Residue swaps in a minibinder against a 2Fe-2S domain protein

The target is a 2Fe-2S iron-sulfur cluster binding domain-containing protein from Actinomycetes.

Target sequence: MAIVTVDPSGEEIYLPADQTVLGGLYAAGYAYTIGCRRGGCGVCKVDLLEGGVTYDHPVADDVLSREERQEGVCLTCRAVPDGDITVRFRSGSLRLVQPLLRSLNEKSRLQAAASAPQPKE

Starting binder sequence: SMSEKILAKFIFGAYDKAVEMLKNGASEKEVKKFIEKEASKLIKENPDDDEIVEQAKMYAEYIFYNAKIVAEAS

Here is the predicted structure of the unmutated complex.
């Protein structure tokens, strides 16, 4: 399970294990841009401000350059959070398109938080 | 709207059951099948409601993802 925090709004979105950032946003009722669900376009690139991501398959350098990786850019359609992350959208904005899914994601987040094991020191 | 009320009842009802099924050890495949069956039933019961017909199966996918969040935390 991972928490994705969206800067600067502070929205927290909960993802199940092994889910892409973009997939989790859709499951929470948001859309980022029409048509970008599989990667290969720049609109699903975001700034990764905190935390890390992994990619199931290597992402080609002509899709996500080494310079972009060093600057903290991640490709939301392919990136899987490795723990909690904070992202900032570069040029687009999240648009809530499915309010019932947002309400469901908030319910699931609250239920998960109430039953989650306490952090262990 | 009536469509929104019908969809909300489906979404939260299927979610609650999906969470229960996962916590009781049902496989993910079984839980997905249950949700898809409930979505198909909703469409069959409301064949002239464009919003329901167009969206119920999309909701089914995301109902499962949210249920999994809770089950993983348990």
């Amino acid at each position: 399970m991972a928490i994705v925090t969206v800067d600067p709004s502070g929205e927290e979105i909960y993802l199940p294990a092994d889910q892409t950032v973009l997939g989790g946003l859709y499951a929470a009722g948001y859309a980022y841009t029409i048509g970008c669900r599989r990667g290969g376009c720049g609109v699903c690139k975001v700034d990764l401000l905190e935390g890390g991501v992994t990619y199931d398959h290597p992402v080609a350098d002509d899709v996500l350059s080494r310079e972009e990786r060093q600057e903290g850019v991640c490709l939301t359609c392919r990136a899987v959070p490795d723990g909690d992350i904070t992202v900032r959208f570069r040029s687009g904005s999240l648009r809530l398109v499915q309010p019932l899914l947002r309400s469901l994601n908030e319910k699931s987040r609250l239920q998960a938080a109430a039953s989650a094991p306490q952090p262990k020191e | 709207s009536m469509s929104e009320k019908i969809l909300a009842k489906f979404i939260f009802g299927a979610y609650d059951k999906a969470v229960e099924m996962l916590k009781n050890g049902a496989s993910e495949k079984e839980v997905k099948k249950f949700i898809e069956k409930e979505a198909s039933k909703l469409i069959k019961e409301n064949p002239d409601d464009d919003e329901i017909v167009e969206q119920a199966k999309m909701y089914a996918e995301y109902i499962f993802y949210n249920a999994k969040i809770v089950a993983e935390a348990s």

All structures and binding outcomes described here were computed, and none was measured.

Step 1. Pro47Lys + Asn66Asp was predicted to impair binding, so the starting design remained the reference. Binder position 47, in a loop, had no lasting target contact before or after. Asn66, in binder helix 3, had hydrogen-bonded to target Asn105, Ser108 and the backbone of Ala27. Aspartate kept the bonds to Asn105 and Ser108 but lost the one to Ala27, consistent with a carboxylate being unable to donate to a backbone carbonyl. That loss was a plausible cause, although the loop swap may have contributed.

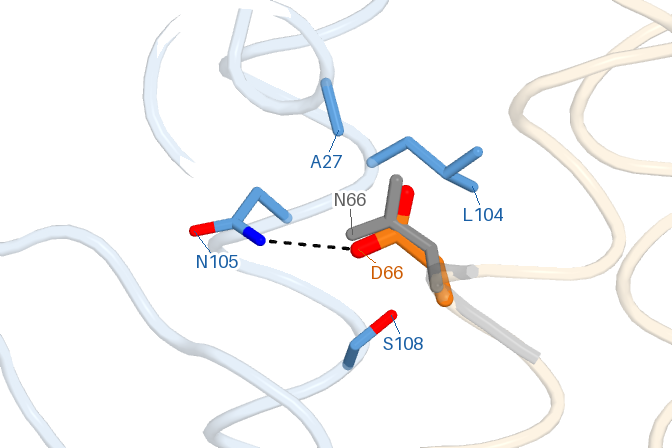
Asn66Asp is shown with target Ala27, Leu104, Asn105 and Ser108, with the old side chain gray, the new one orange and the target's residues blue. Each close-up shows one of several predicted models, with close polar atoms joined by dashes; the text goes by what most predictions agree on, which may be fewer bonds.

Step 2. Phe12Thr + Ile69Leu was predicted to be neutral and was not kept. In binder helix 1, Phe12 had rested against target Ser103, Leu104 and Lys107, whereas the smaller threonine reached only Leu100. In helix 3, Leu69 matched isoleucine's contacts with target Met1, Tyr14, Leu15, Pro16 and Ser108. Helix 1 lost some further packing, perhaps offset by new hydrogen bonds from binder Tyr15 and Asn66.

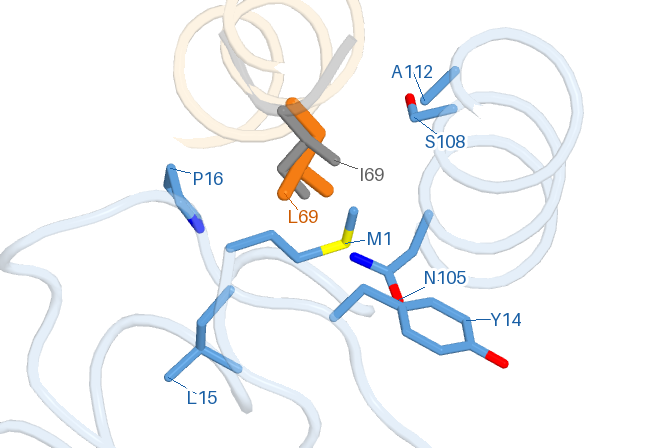
Ile69Leu is shown among target Met1, Tyr14, Leu15, Pro16 and Ser108.

Step 3. Computed binding fell sharply with Tyr59Glu + Glu72Asp, and the pair was discarded. The variant could not be placed reliably on the target, so only the old contacts were informative. In binder helix 3, Tyr59 had lain against target Gln98 and Leu101 and hydrogen-bonded to Gln98, while Glu72 had met Pro16 and Ala17 and bonded to the Ala17 backbone. A charge beside a leucine, a shorter reach toward Ala17, or both could have been responsible.

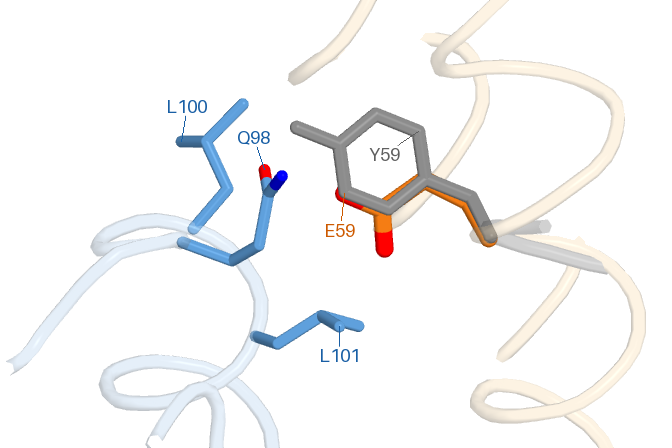
Tyr59Glu is laid onto the earlier design's pose beside target Gln98, Leu100 and Leu101.

Step 4. Ile63His alone was predicted to be strongly deleterious and was rejected. Ile63, in binder helix 3, had only grazed target Leu104, yet the variant's binding pose was uncertain. So slight a contact did not explain the result. The polar ring may have disturbed the packing of the binder's own helices.

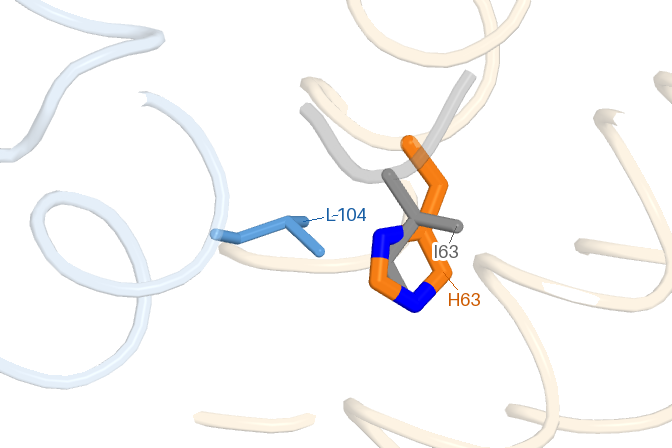
Ile63His is laid onto the earlier design's pose next to target Leu104.

Step 5. Ile11Tyr + Tyr62Thr ranked far worse, and the reference stood. No dependable model of the complex emerged. Ile11, in binder helix 1, had fitted against target Leu100 and Leu104, and Tyr62, in helix 3, had covered Tyr26, Ala27 and Leu101. Tyrosine may have crowded the first hydrophobic patch and threonine may have left the second exposed, but the effects were not separable.

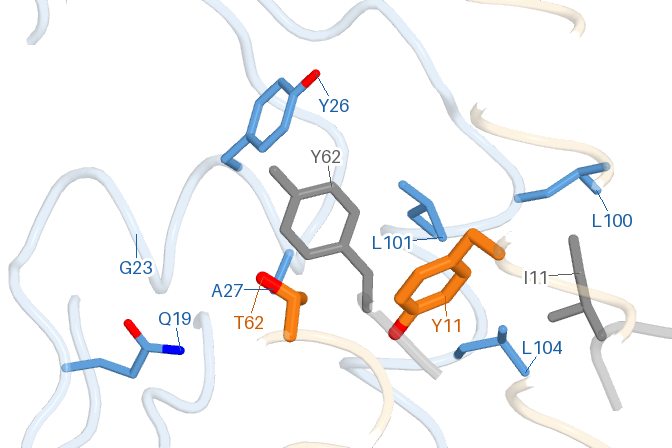
Ile11Tyr and Tyr62Thr are shown with target Tyr26, Ala27, Leu100, Leu101 and Leu104.

Step 6. Phe12Met + Ile69Val was predicted to be harmful and was dropped. Binder Met12 still touched target Ser103 and Leu104 but no longer Lys107. Binder Val69, one carbon smaller than isoleucine, lost target Met1 and kept its other partners. Since a larger cut at position 12 had been tolerated in step 2, underfilling the site around position 69 was the likelier cause, though valine was never tried alone.

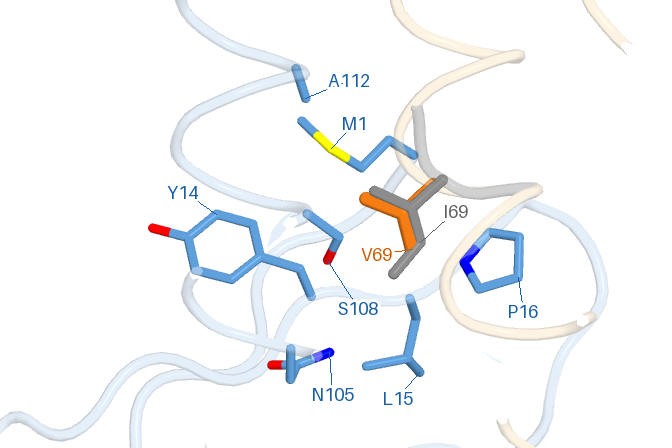
Ile69Val is shown with target Met1, Tyr14, Leu15, Pro16 and Ser108.

Step 7. Gln55Lys was predicted to improve binding, and this variant became the reference. At this position in binder helix 3, glutamine and lysine alike only brushed target Gln98. The contacts did not account for the gain, which may have reflected the added positive charge or an effect within the binder.

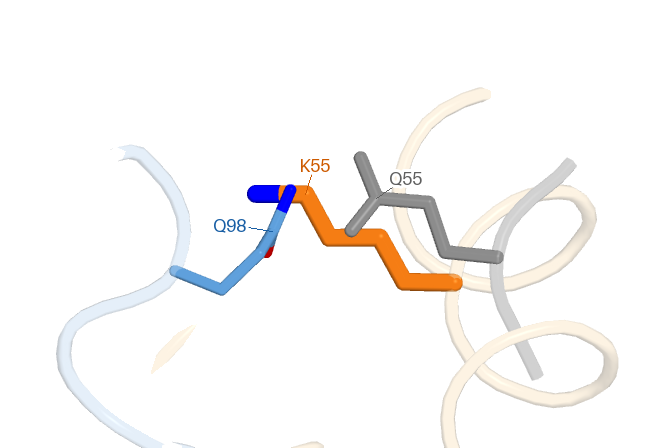
Gln55Lys is shown near target Gln98.

Step 8. Tyr15Gln + Tyr65Phe left computed binding essentially unchanged and was not adopted. Tyr15, in binder helix 1, had stretched along target Leu104, Lys107, Ser108 and Gln111, with a hydrogen bond to Gln111. Glutamine kept the Leu104 contact and bonded to Ser108 instead. In helix 3, Phe65 preserved tyrosine's packing on target Leu15, Pro16, Gln19, Gly23, Gly24 and Ala27 but lacked the hydroxyl to bond with the Gly24 backbone. Neither tyrosine appeared indispensable.

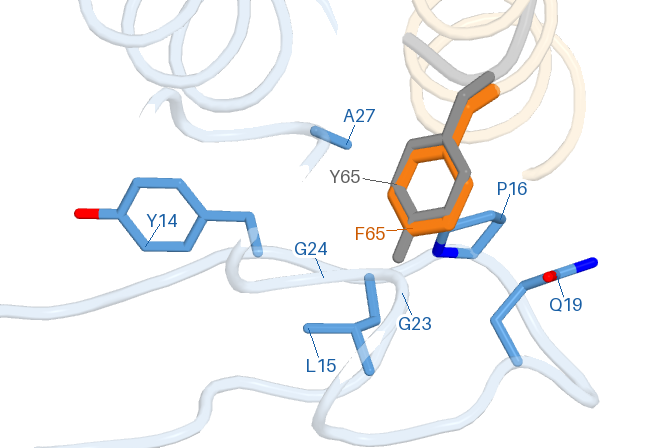
Tyr65Phe is shown against target Leu15, Pro16, Gln19, Gly23, Gly24 and Ala27.

Step 9. For Ile69Leu + Glu72Arg, the prediction was a severe impairment of binding, and neither swap was retained. Binder Arg72 gave up glutamate's packing on target Pro16 and Ala17 and its bond to the Ala17 backbone, coming only marginally near Asp18. Binder Leu69 lost target Met1 and Ser108, and binder Lys68 left Pro16. Leucine had been tolerated in step 2, which pointed to the charge reversal: arginine cannot accept a backbone hydrogen bond through its side chain as glutamate can.

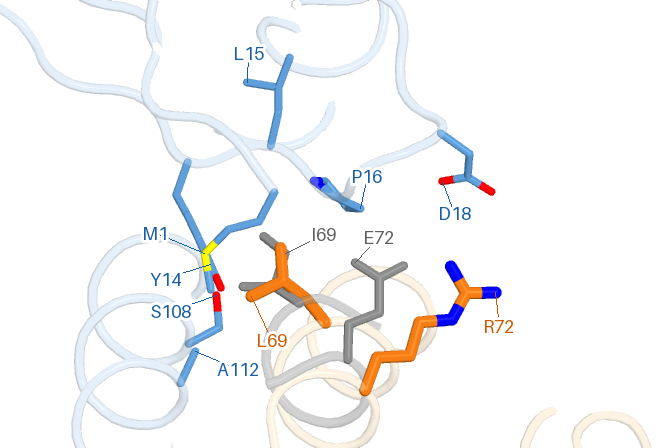
Ile69Leu and Glu72Arg are shown with target Met1, Tyr14, Leu15, Pro16, Asp18 and Ser108.

Step 10. Tyr62Phe was predicted to be harmless but no better, so tyrosine stayed. The binder's phenylalanine covered the same target residues, Tyr26, Ala27 and Leu101. This suggested that the ring did the work here and the hydroxyl added little.

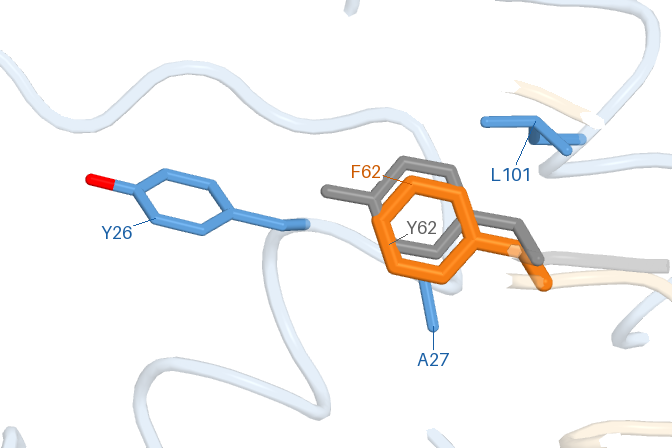
Tyr62Phe is shown against target Tyr26, Ala27 and Leu101.

Step 11. Ile11Arg + Ile69Phe ranked far below the reference and was set aside. The variant's placement on the target was too uncertain to assign contacts. Binder Ile11 had sat among target Leu100, Leu101 and Leu104, a nonpolar setting ill suited to arginine's charge. Phenylalanine also added bulk where binder Ile69 had met target Tyr14, Leu15 and Pro16, so either swap could have contributed.

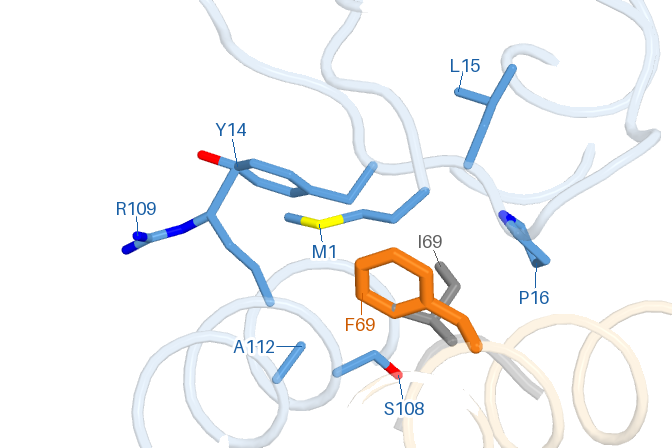
Ile69Phe is shown with target Met1, Tyr14, Leu15, Pro16, Ser108, Arg109 and Ala112.

Step 12. With Asp16Thr + Tyr62Phe, computed binding went down steeply, and the reference was unchanged. Asp16, in binder helix 1, had formed a salt bridge with target Lys107, whereas uncharged threonine made no persistent contact. Binder Phe62 kept its packing, while Glu72 lost packing against target Ala17. Because Tyr62Phe alone had been neutral, the drop was attributable to Asp16Thr, most likely through loss of the salt bridge.

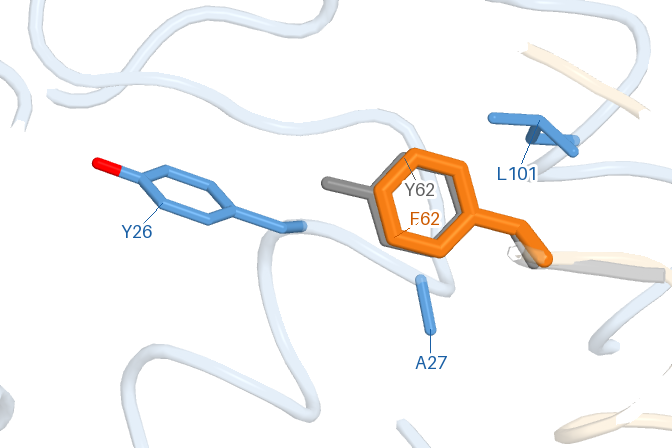
Tyr62Phe is shown with target Tyr26, Ala27 and Leu101.

Step 13. Tyr65Glu + Asn66His was predicted to be very harmful and was not carried forward. Binder Glu65 replaced the ring's broad packing with a hydrogen bond to target Gln19. Binder His66 lost the bond to target Asn105 but bonded to Ser108 and the Ala27 backbone. Nearby, binder Lys68 lost target Pro16, and binder Ile69 lost target Met1 and Leu15. The charge at position 65 may have loosened this largely nonpolar patch, although histidine's share was unresolved.

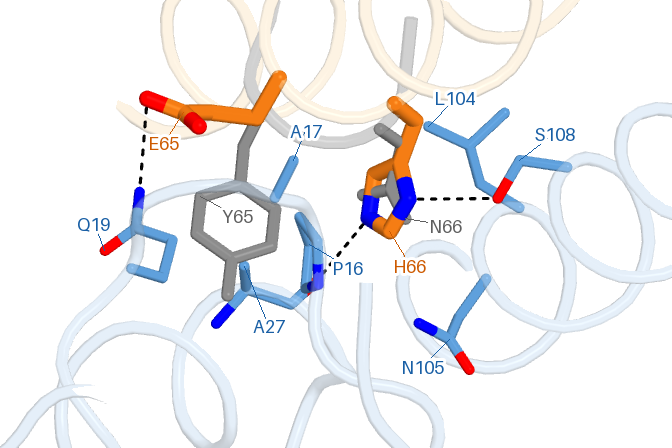
Tyr65Glu and Asn66His are shown with target Pro16, Gln19, Ala27, Leu104, Asn105 and Ser108.

Step 14. Lys55Asn + Ile69Phe ranked worse and was rejected. Binder Asn55 lay at the edge of contact with target Arg37 instead of Gln98, which gained a hydrogen bond from binder Glu51 and lost packing from binder Met58. Binder Phe69 kept isoleucine's partners and added target Arg109 and Ala112. Wider contact thus did not secure a better prediction, possibly because the favorable lysine was removed. The ring's ability to fit here also made Ile11Arg the stronger suspect in step 11.

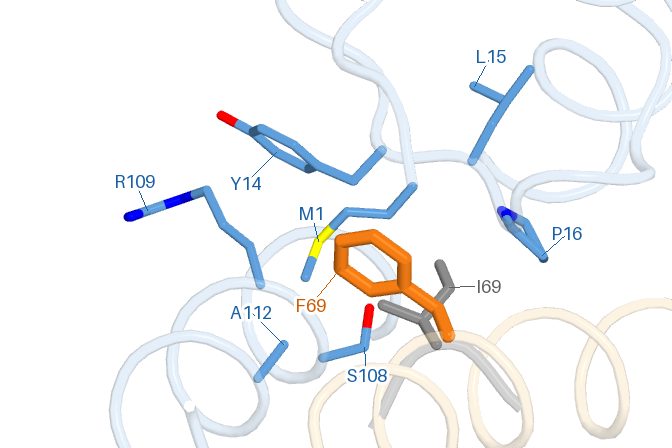
Ile69Phe is shown among target Met1, Tyr14, Leu15, Pro16, Ser108, Arg109 and Ala112.

Step 15. Ile11Leu + Tyr59Trp was predicted to be beneficial and became the new reference, with Lys55 retained. Binder Leu11 kept the contacts with target Leu100, Leu101 and Leu104. Binder Trp59 lost tyrosine's hydrogen bond to target Gln98 but extended its packing from Gln98 and Leu101 to Leu100, while binder Met58 lost contact with Gln98. Fuller coverage of the target's leucines was a reasonable explanation, though neither swap was isolated.

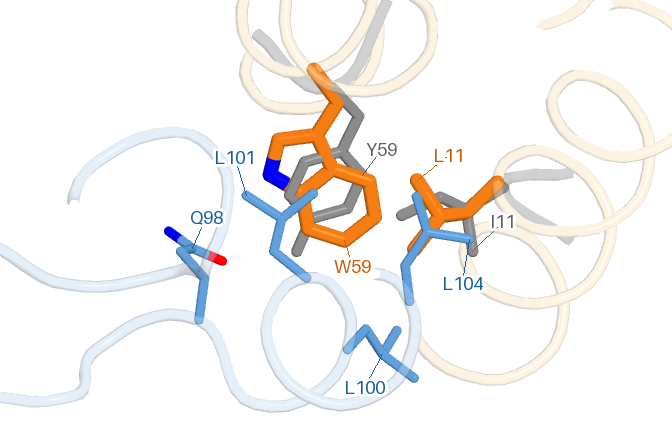
Ile11Leu and Tyr59Trp are shown with target Gln98, Leu100, Leu101 and Leu104.

Step 16. Computed binding went up with Val19Ile + Tyr65Val, and both swaps entered the reference. In binder helix 1, Val19 had made no stable contact, and the longer isoleucine just reached target Gln111. Binder Tyr65 had packed only on target Gln19 in the preceding reference, whereas valine met Pro16, Gln19 and Ala27. Binder Tyr15 and Asn66 also gained hydrogen bonds to target Ser108. A compact nonpolar side chain may have let helix 3 seat better, but the credit belonged to the pair.

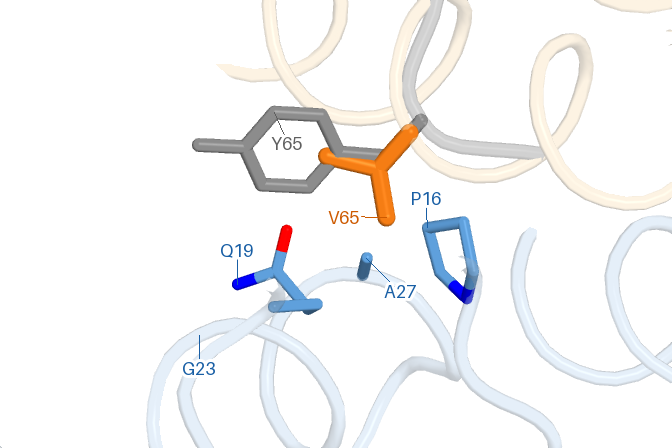
Tyr65Val is shown with target Pro16, Gln19, Gly23 and Ala27.

Step 17. Tyr62Trp + Val70Asn was predicted to be deleterious and was not kept. Binder Trp62 added target Gly23 to tyrosine's contacts, and binder Trp59 gained a hydrogen bond to target Gln98. Val70, in binder helix 3, had packed on target Ser108 and Gln111, but asparagine retained only Gln111, and binder Tyr15 lost its bond to the Ser108 backbone. A looser fit around Ser108, caused by the polar swap or the larger ring, may have outweighed the gains.

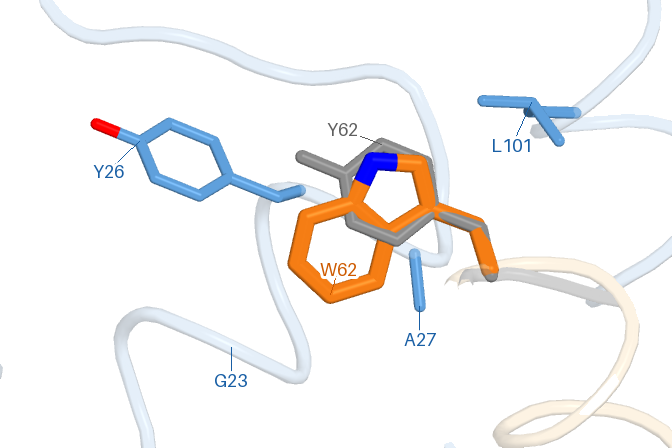
Tyr62Trp is shown with target Gly23, Tyr26, Ala27 and Leu101.

The best design was the reference from step 16, carrying Ile11Leu + Val19Ile + Gln55Lys + Tyr59Trp + Tyr65Val. It ranked far better than the starting design, and its interface was predicted with confidence.

Final binder sequence: SMSEKILAKFLFGAYDKAIEMLKNGASEKEVKKFIEKEASKLIKENPDDDEIVEKAKMWAEYIFVNAKIVAEAS

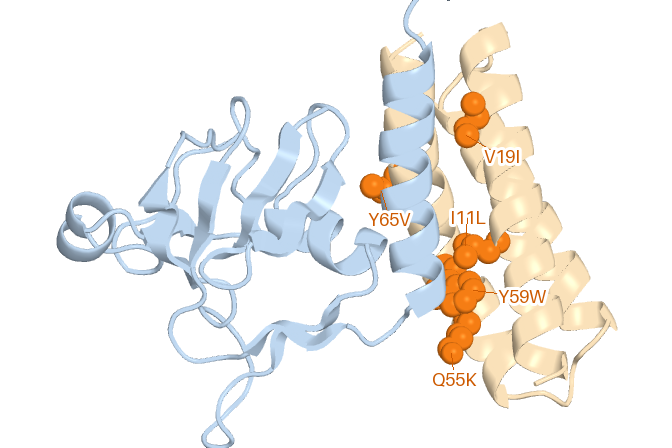
The whole final complex is shown with the target pale blue, the binder pale orange and the side chains that differ from the start as orange spheres.

Overall, the predictions favored hydrophobic coverage of target Leu100, Leu101 and Leu104, supplied by an aliphatic residue at binder position 11 and a large aromatic at 59. A tyrosine or phenylalanine ring at binder position 62 linked this patch to target Tyr26 and Ala27. Near target Pro16, the favored binder residues were nonpolar: valine at 65 and isoleucine at 69, where leucine was tolerated in one pairing. The preferred polar anchors were binder Asp16 opposite target Lys107, binder Glu72 at the target Ala17 backbone, and binder Asn66 between target Ala27, Asn105 and Ser108. Binder Lys55 and Ile63 were favored despite little direct contact, while Phe12 and Tyr15 packed broadly but appeared more replaceable.

The predictions argued most clearly against removing the binder's Asp16 or placing histidine at 63. Evidence from paired swaps also disfavored charges at binder positions 11, 59 and 65, tyrosine at 11, a small residue at 62, valine at 69, a polar residue at 70, and replacement of Asn66 or Glu72. Larger rings at 62 and 69 added contacts, but the variants carrying them ranked worse.